# Side-chain changes in a minibinder against an FMN reductase

The target was an NAD(P)H-dependent FMN reductase from Actinomycetota, possibly a single domain of the full protein.

Target sequence: MTTTTAPVPLRLAVVTGSSRSGRYAPAVTRWFVDAVGDRADLELDVLDVADLELPADGPALPPRSGQYDAPAAALAARLSAADAFVLVVPEYNHGYPAALKHAIDATYWEWAAKPVGFVSYGGAFGGVRAVEQLRQVVVELHGTTVRDQVAVPAVYAAFDQEGRARGEVPVIGDLDALLDQLLWWGRALRAARAEVPYAA

Starting binder, a 77-residue minibinder: MSEVSDEELEAAAAELSDEQRERYNELFNELLKRAVAENGDSYYGTAQYPQERSEGLYAVIQSMLNPDGNDSAEEKL

Co-folded model of the target and the binder:
């Protein structure tokens, strides 16, 4: 055959993982979305944890049951539709934000058999310590984290008050490698889930 | 001695003018490119401890805020 059918775009949920007032998460997310650009192989769904209306006390039913109250059901539907995830995450006190964990803890099976990548930010280390803690969380959710990541060190100098880059955004890591790994794993696992539903 | 935390760096940087932040960003990117050239793309491959990097960044900010000072802050990055 001399022609090939273009692959179905990978549905990538971009989760903005901070809810603090004055946070840099929206600027870093916008930068990431702009850097991805209009690629035909990716379809982005930007989900900001600050916009979620989850119960403060957590879910009424165990998320592993697959039964959700209405706010968690809405979140779960968006996560379920994704083939892959990028978590945009700051480092707070060497860890990741409580608001991100709250969103994760409201869901469960929507992450299973899917790859997760990271865009972190912060001070001197660009948030990489928070990422290491999140890798353990992803393992519990039956997901897998990809090897490459992107970190934005010195984020406080990279963006103005409107969230625009002041110049070149400082970056550690290889964005193309991160995206290539998400595509490779995401397509492989999407095909696998279509043939045999993931069962744990 | 106490380490310079990410919060302390951010607080110090908040005192910089927009023009000073632009110059800081340019300097930081140049030093980052050198660090990557010496150590590879992996942030985990740098030879510097987090404490030493944070202290160097803090000193640069303080030098910008107090240009008459006796600091050689850029040499510490």
């Amino acid at each position: 055959m001399t022609t090939t059918t273009a692959p179905v775009p990978l549905r990538l949920a971009v989760v903005t993982g901070s809810s603090r007032s004055g946070r840099y998460a929206p600027a870093v997310t916008r930068w990431f979305v702009d850097a991805v650009g209009d690629r035909a192989d990716l379809e982005l769904d930007v989900l900001d944890v600050a916009d979620l209306e989850l119960p403060a006390d957590g879910p009424a039913l165990p998320p592993r049951s697959g039964q959700y109250d209405a706010p968690a059901a809405a979140l779960a539907a968006r996560l379920s539709a994704a083939d892959a995830f990028v978590l945009v995450v700051p480092e707070y006190n060497h860890g990741y934000p409580a608001a991100l964990k709250h969103a994760i803890d409201a869901t469960y099976w929507e992450w299973a058999a899917k790859p997760v990548g990271f865009v972190s930010y912060g001070g001197a280390f660009g948030g990489v310590r928070a990422v290491e803690q999140l890798r353990q969380v992803v393992v519990e959710l039956h997901g897998t984290t990809v090897r490459d990541q992107v970190a934005v060190p010195a984020v406080y100098a990279a963006f103005d008050q409107e969230g625009r880059a002041r110049g070149e955004v400082p970056v550690i890591g290889d964005l193309d490698a991160l995206l290539d790994q998400l595509l490779w794993w995401g397509r492989a696992l999407r095909a696998a889930r279509a043939e045999v539903p993931y069962a744990a | 001695m106490s380490e310079v935390s990410d919060e302390e760096l951010e607080a110090a940087a908040a005192e910089l003018s927009d023009e000073q932040r632009e110059r800081y960003n340019e300097l930081f990117n140049e030093l980052l490119k050198r660090a990557v050239a010496e150590n590879g793309d992996s942030y985990y491959g740098t030879a510097q401890y987090p404490q030493e990097r944070s202290e160097g960044l803090y000193a640069v900010i303080q030098s910008m805020l107090n240009p008459d000072g006796n600091d050689s802050a850029e040499e510490k990055l």

The site consisted largely of loops. On the target, it included G123 to F125, the stretch from P153 to A158, and a loop that runs from the charged R166 and E168 to the nonpolar P170, V171 and I172. The binder met this surface with three helices.

All structures and effects on binding described here came from computation rather than experiment. Each mutant was built from the best design so far and compared with it.

## Helix 2 beside target R166

The first mutant, D18E, was predicted to be harmless, with binding about the same. Glutamate reaches one carbon farther than aspartate, and it kept the salt bridge to target R166. Elsewhere, binder R53 gained a hydrogen bond to the backbone of target A124, while binder R21 lost one to the backbone of target Y156. The starting design was retained.

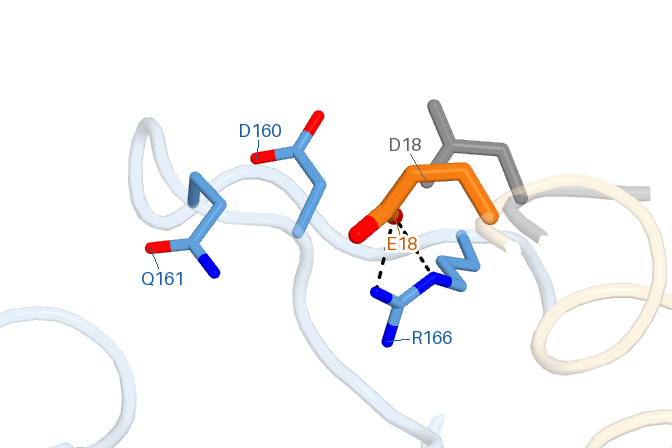
D18E near target D160, Q161 and R166, with the old side chain in gray, the new one in orange and target residues in blue. Dashes in these pictures mark polar contacts in a single prediction; the text follows the consensus of the predictions, so the two can differ.

With R21D, predicted binding was weaker. The arginine had hydrogen-bonded to the backbone of target Y156 and lain against target R166, despite their like charges. The mutant could not be placed reliably on the target. Aspartate offered a complementary charge, but may have been too short and polar to replace the arginine's contacts.

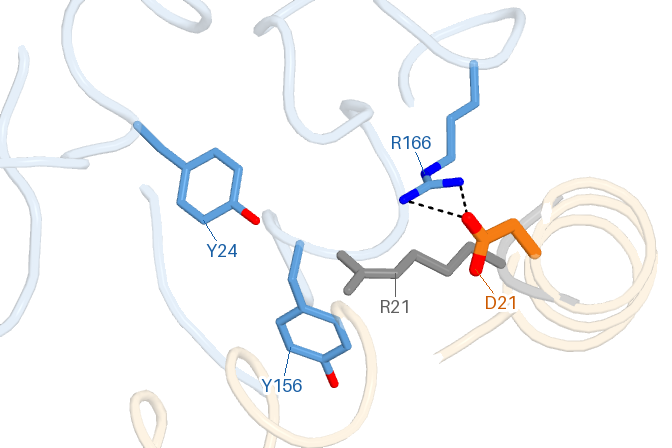
R21D with target Y24, Y156 and R166.

## Contacts with the target's A124 and P170 loops

R53L, in helix 3, was predicted to boost binding. Arginine had only grazed target A124, whereas leucine rested against it, plausibly a better match for alanine's small nonpolar side chain. Binder L57 gave up its own contact with A124, and binder N25 gained a hydrogen bond to the backbone of target A158. This mutant became the best design so far.

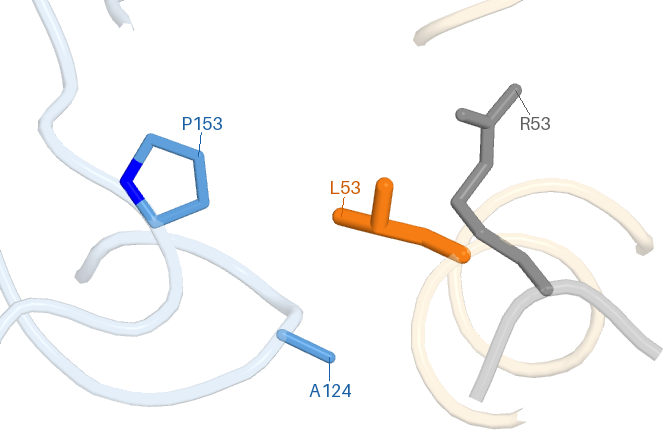
R53L with target A124 and P153, the old binder superimposed on the new pose.

N29L, in helix 2, was predicted to be harmful. Asparagine had both touched target P170 and hydrogen-bonded to the backbone of target E168. Leucine kept only the P170 contact, and the binder shifted, separating its A13 from target A157. The side-chain amide may have helped hold the helix in register with this loop, which a hydrocarbon side chain cannot do by hydrogen bonding.

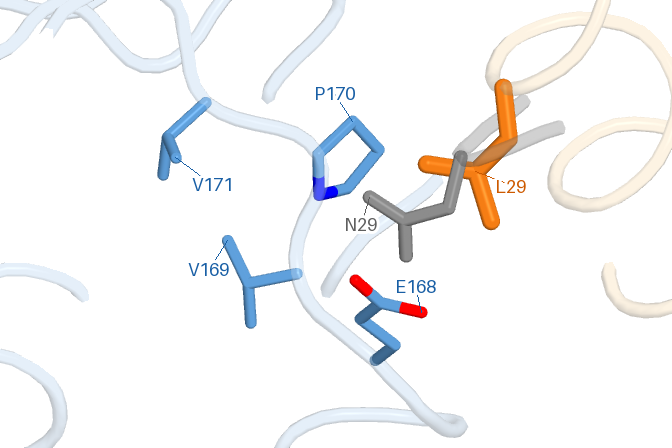
N29L with target E168, V169, P170 and V171.

## Helices 1 and 2 around target Y156

D18E was tried again, now with L53 present, and was predicted to diminish binding. The salt bridge to target R166 survived, and the acid no longer sat near the like-charged target D160. However, close packing against R166 was lost, as were the hydrogen bonds from binder R21 to the backbone of target Y156 and F159. The effect of this change evidently depended on the surrounding design.

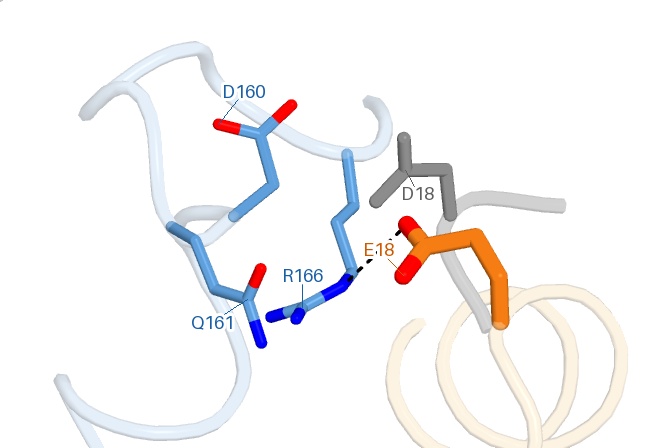
D18E with target D160, Q161 and R166.

Predicted binding was much weaker for R21W. In the best design so far, the arginine ran along target A157 to D160 and hydrogen-bonded to the backbone of Y156, A157 and F159. Tryptophan gave no dependable model of the complex. Its broad, rigid ring probably could not fit where the flexible arginine had lain.

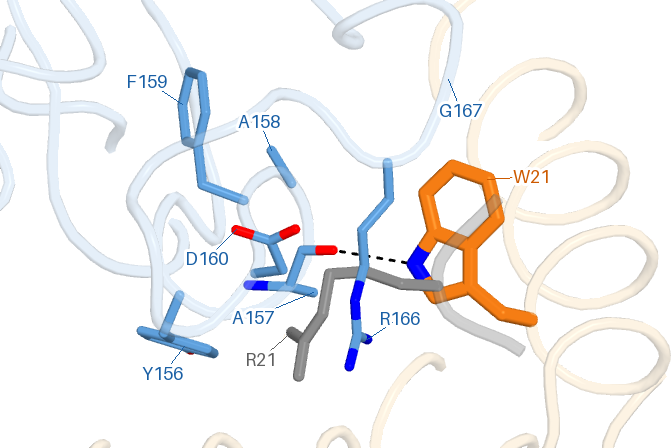
R21W with target Y156 to D160, R166 and G167.

D6V, in helix 1, was predicted to be very harmful. The aspartate had sat against target G123 and formed a hydrogen bond with the backbone of A124. With valine, the binder's position became uncertain. Valine's side chain cannot hydrogen-bond and is less favorable in a helix than many others, so it may have loosened this end of the interface.

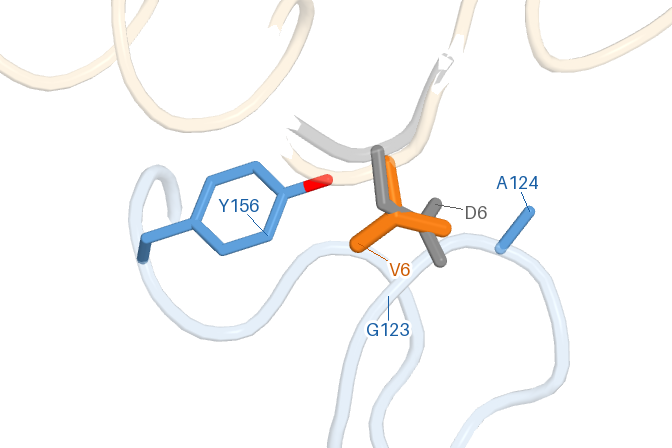
D6V with target G123, A124 and Y156, the mutant overlaid on the earlier design's pose.

A13E was predicted to diminish binding sharply. The alanine had fitted against target Y156 and A157, and no convincing bound arrangement emerged with glutamate. A longer, charged side chain probably crowded a close, largely nonpolar contact.

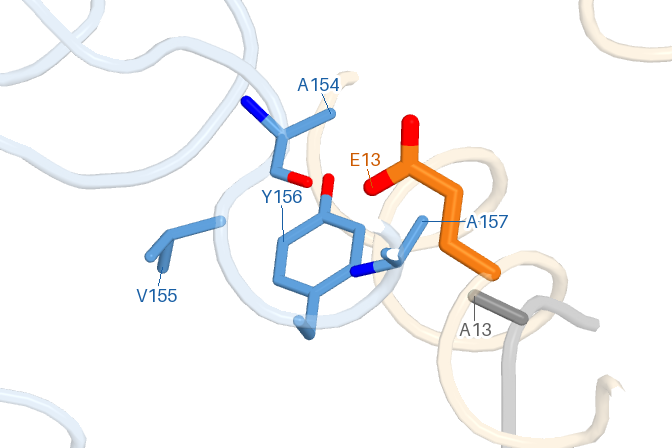
A13E with target A154 to A157, the mutant overlaid on the earlier design's pose.

For D18N, predicted binding was essentially unchanged. Asparagine still lay against target R166, but removing the charge ended both the salt bridge to R166 and the like-charge pairing with target D160. These effects may have offset each other, and the salt bridge was dispensable in this setting. The design carrying only R53L remained the best so far.

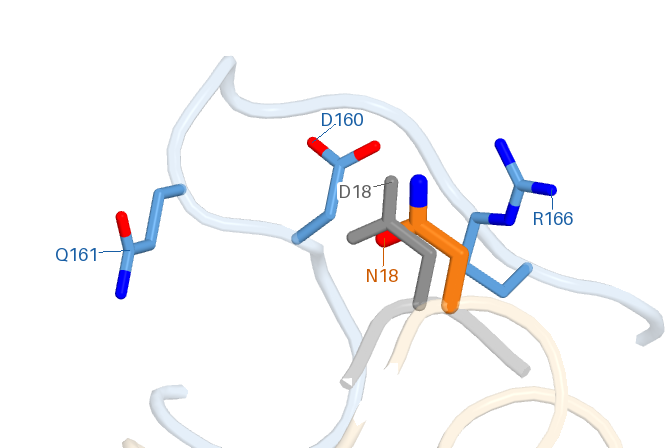
D18N with target D160, Q161 and R166.

## Helices 2 and 3 across the site

The next mutant combined R21F, N29L, L53I and S54N, and its predicted binding was weaker. Phenylalanine lay against target R166 in place of the arginine's backbone hydrogen bonds, and L29 again lacked the bond to target E168. I53 preserved the contact with target A124, while N54, like the serine before it, made only glancing contact. The binder also moved on the target. N29L had been unfavorable alone and may have contributed, but the effects could not be separated.

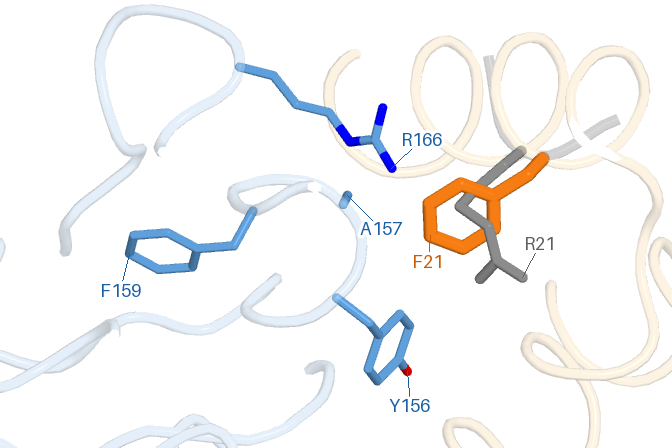
R21F with target Y156, A157, F159 and R166, the old binder superimposed on the new pose.

Together, D18E, R21L, Q51E and A59E were predicted to be helpful. E18 kept the salt bridge to target R166 and was clear of target D160. L21 gave up the arginine's backbone hydrogen bonds and settled against target A157 and R166. Positions 51 and 59 had no consistent target contact before or after. The pose shifted, and binder Y24 gained a hydrogen bond to target Y156.

Leucine may have suited position 21 because it offered moderate nonpolar bulk without placing a positive charge near R166, although no single change could be credited. All four were carried forward.

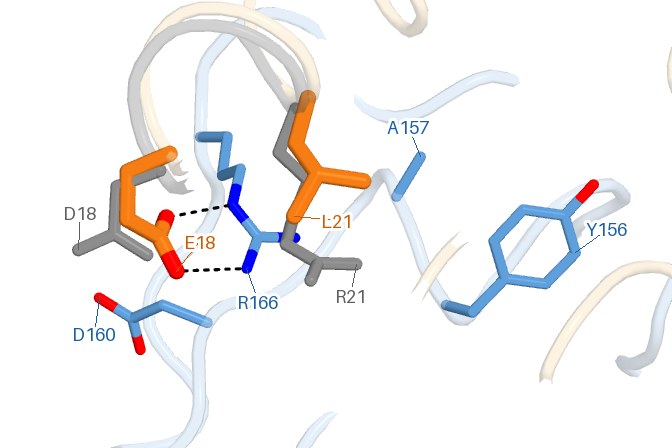
R21L and D18E with target Y156, A157, D160 and R166, the old binder superimposed on the new pose.

## Helix 3 near target F125, P153 and I172

Y44F was predicted to be harmless, leaving binding about level. Phenylalanine met target I172 as tyrosine had, suggesting that the hydroxyl mattered little in this pose. Contacts of binder L32 with target V171 and of binder P50 with target F125 were lost at no clear cost. The change was not kept.

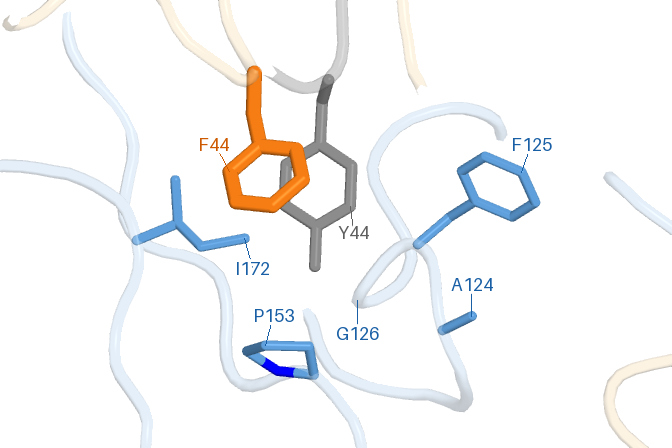
Y44F with target A124, F125, G126, P153 and I172.

The combination of L21G, K33E, Y44R and L57M was predicted to diminish binding severely. The complex could not be modelled with confidence, so only the former contacts offered clues. Glycine removed the side chain that had touched target A157 and R166, and it tends to destabilize helices. K33E reversed the charge of a salt-bridge partner of target E168. Y44R put a charge where a ring had met target I172, while L57M altered a contact with target A124. Any of these could have contributed.

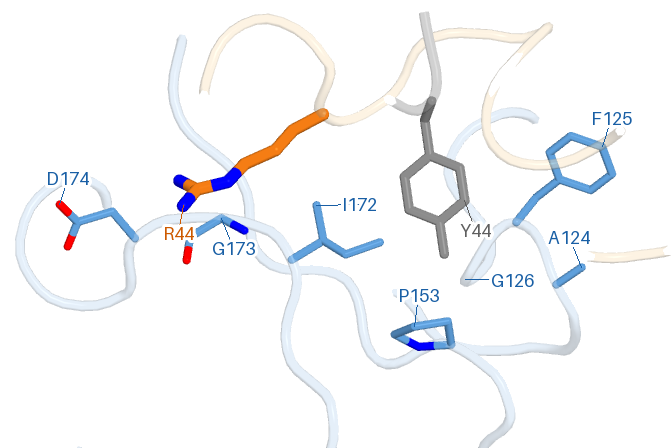
Y44R with target A124 to G126, P153 and I172 to D174, the mutant overlaid on the earlier design's pose.

With P50L, predicted binding was much stronger. Proline had touched target F125, whereas leucine reached target P153 in a shifted pose. Binder Y43 now lay against target Q149 and hydrogen-bonded to its backbone, and binder E10 formed a hydrogen bond with target Y24. Binder D6 moved away from the like-charged target E91, though binder L9 lost contact with target Y156.

Proline lacks the backbone NH that helices use for hydrogen bonding. Leucine may therefore have regularized helix 3 as well as adding nonpolar contact. This mutant became the best design so far.

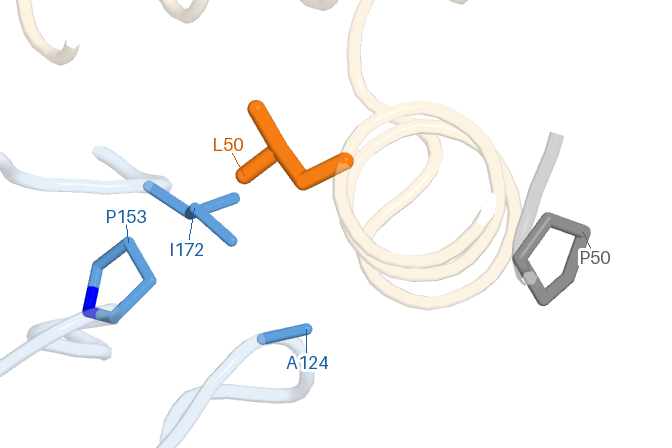
P50L with target A124, P153 and I172, the old binder superimposed on the new pose.

## The target-facing sides of helices 1 and 2

A mutant carrying D6N, E18F, L21E and F28Y was predicted to bind much more weakly. N6 retained the contacts with target G123 and A124, and Y28 retained those with target P153, A154 and P170. F18 lost the salt bridge to target R166 and scarcely reached it, but E21 formed a new one. These contacts did not explain so large a decline. One untested possibility was that the hydroxyl of Y28 fitted poorly in its nonpolar surroundings.

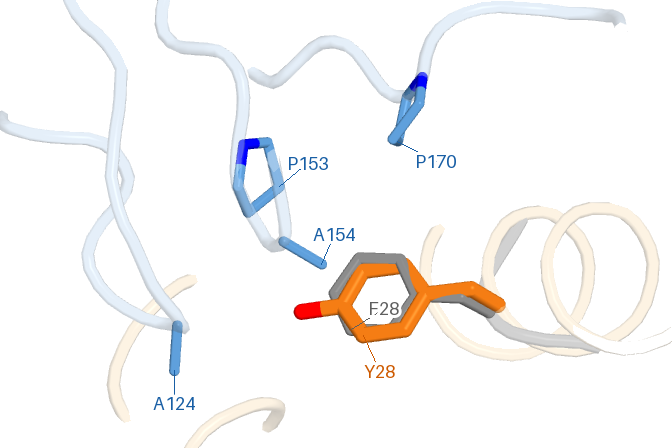
F28Y with target A124, P153, A154 and P170.

## The final design and the target's preferences

The best design overall was the P50L mutant, which differed from the start by D18E, R21L, P50L, Q51E, R53L and A59E. Its predicted binding was much stronger than that of the starting binder, and its interface was modelled with confidence.

Final sequence: MSEVSDEELEAAAAELSEEQLERYNELFNELLKRAVAENGDSYYGTAQYLEELSEGLYEVIQSMLNPDGNDSAEEKL

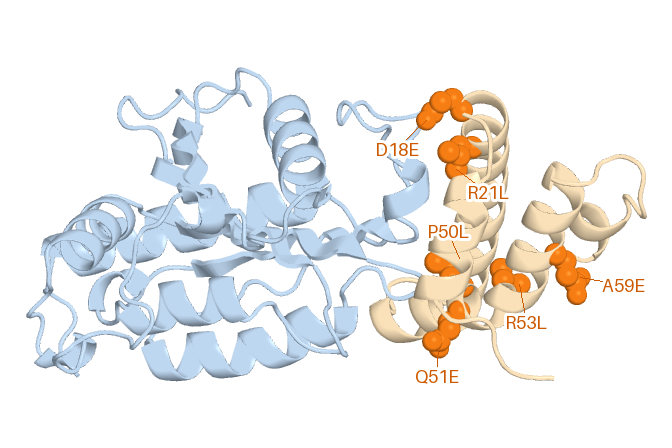
The final complex, with the target in pale blue, the binder in pale orange and side chains that differ from the start as orange spheres.

The predictions favored nonpolar side chains over the target's P153, A154 and P170 to I172, supplied by binder F28, L32 and L50. Leucine at 50 had the clearest support from a single change. Leucine at 53 also helped when introduced, although it was not among the final contacts. Binder Y44, which ended up against target F125, tolerated phenylalanine in an earlier pose.

Polar contacts surrounded this patch. The predictions favored hydrogen-bonding side chains at binder positions 6 and 29, facing the backbone of target A124 and E168, and a small residue at 13 against target Y156. In the final model, binder Y24 also hydrogen-bonded to target Y156, while binder D41 and Y43 engaged target R147, but these positions were never varied. Near target R166, the favored design paired E18 with L21, although the preference at 18 depended on context.

The predictions argued against valine at 6, glutamate at 13, aspartate or tryptophan at 21, and leucine at 29. More broadly, they favored added nonpolar contact from helix 3, with the close fit and backbone hydrogen bonds at binder positions 6, 13 and 29 left intact.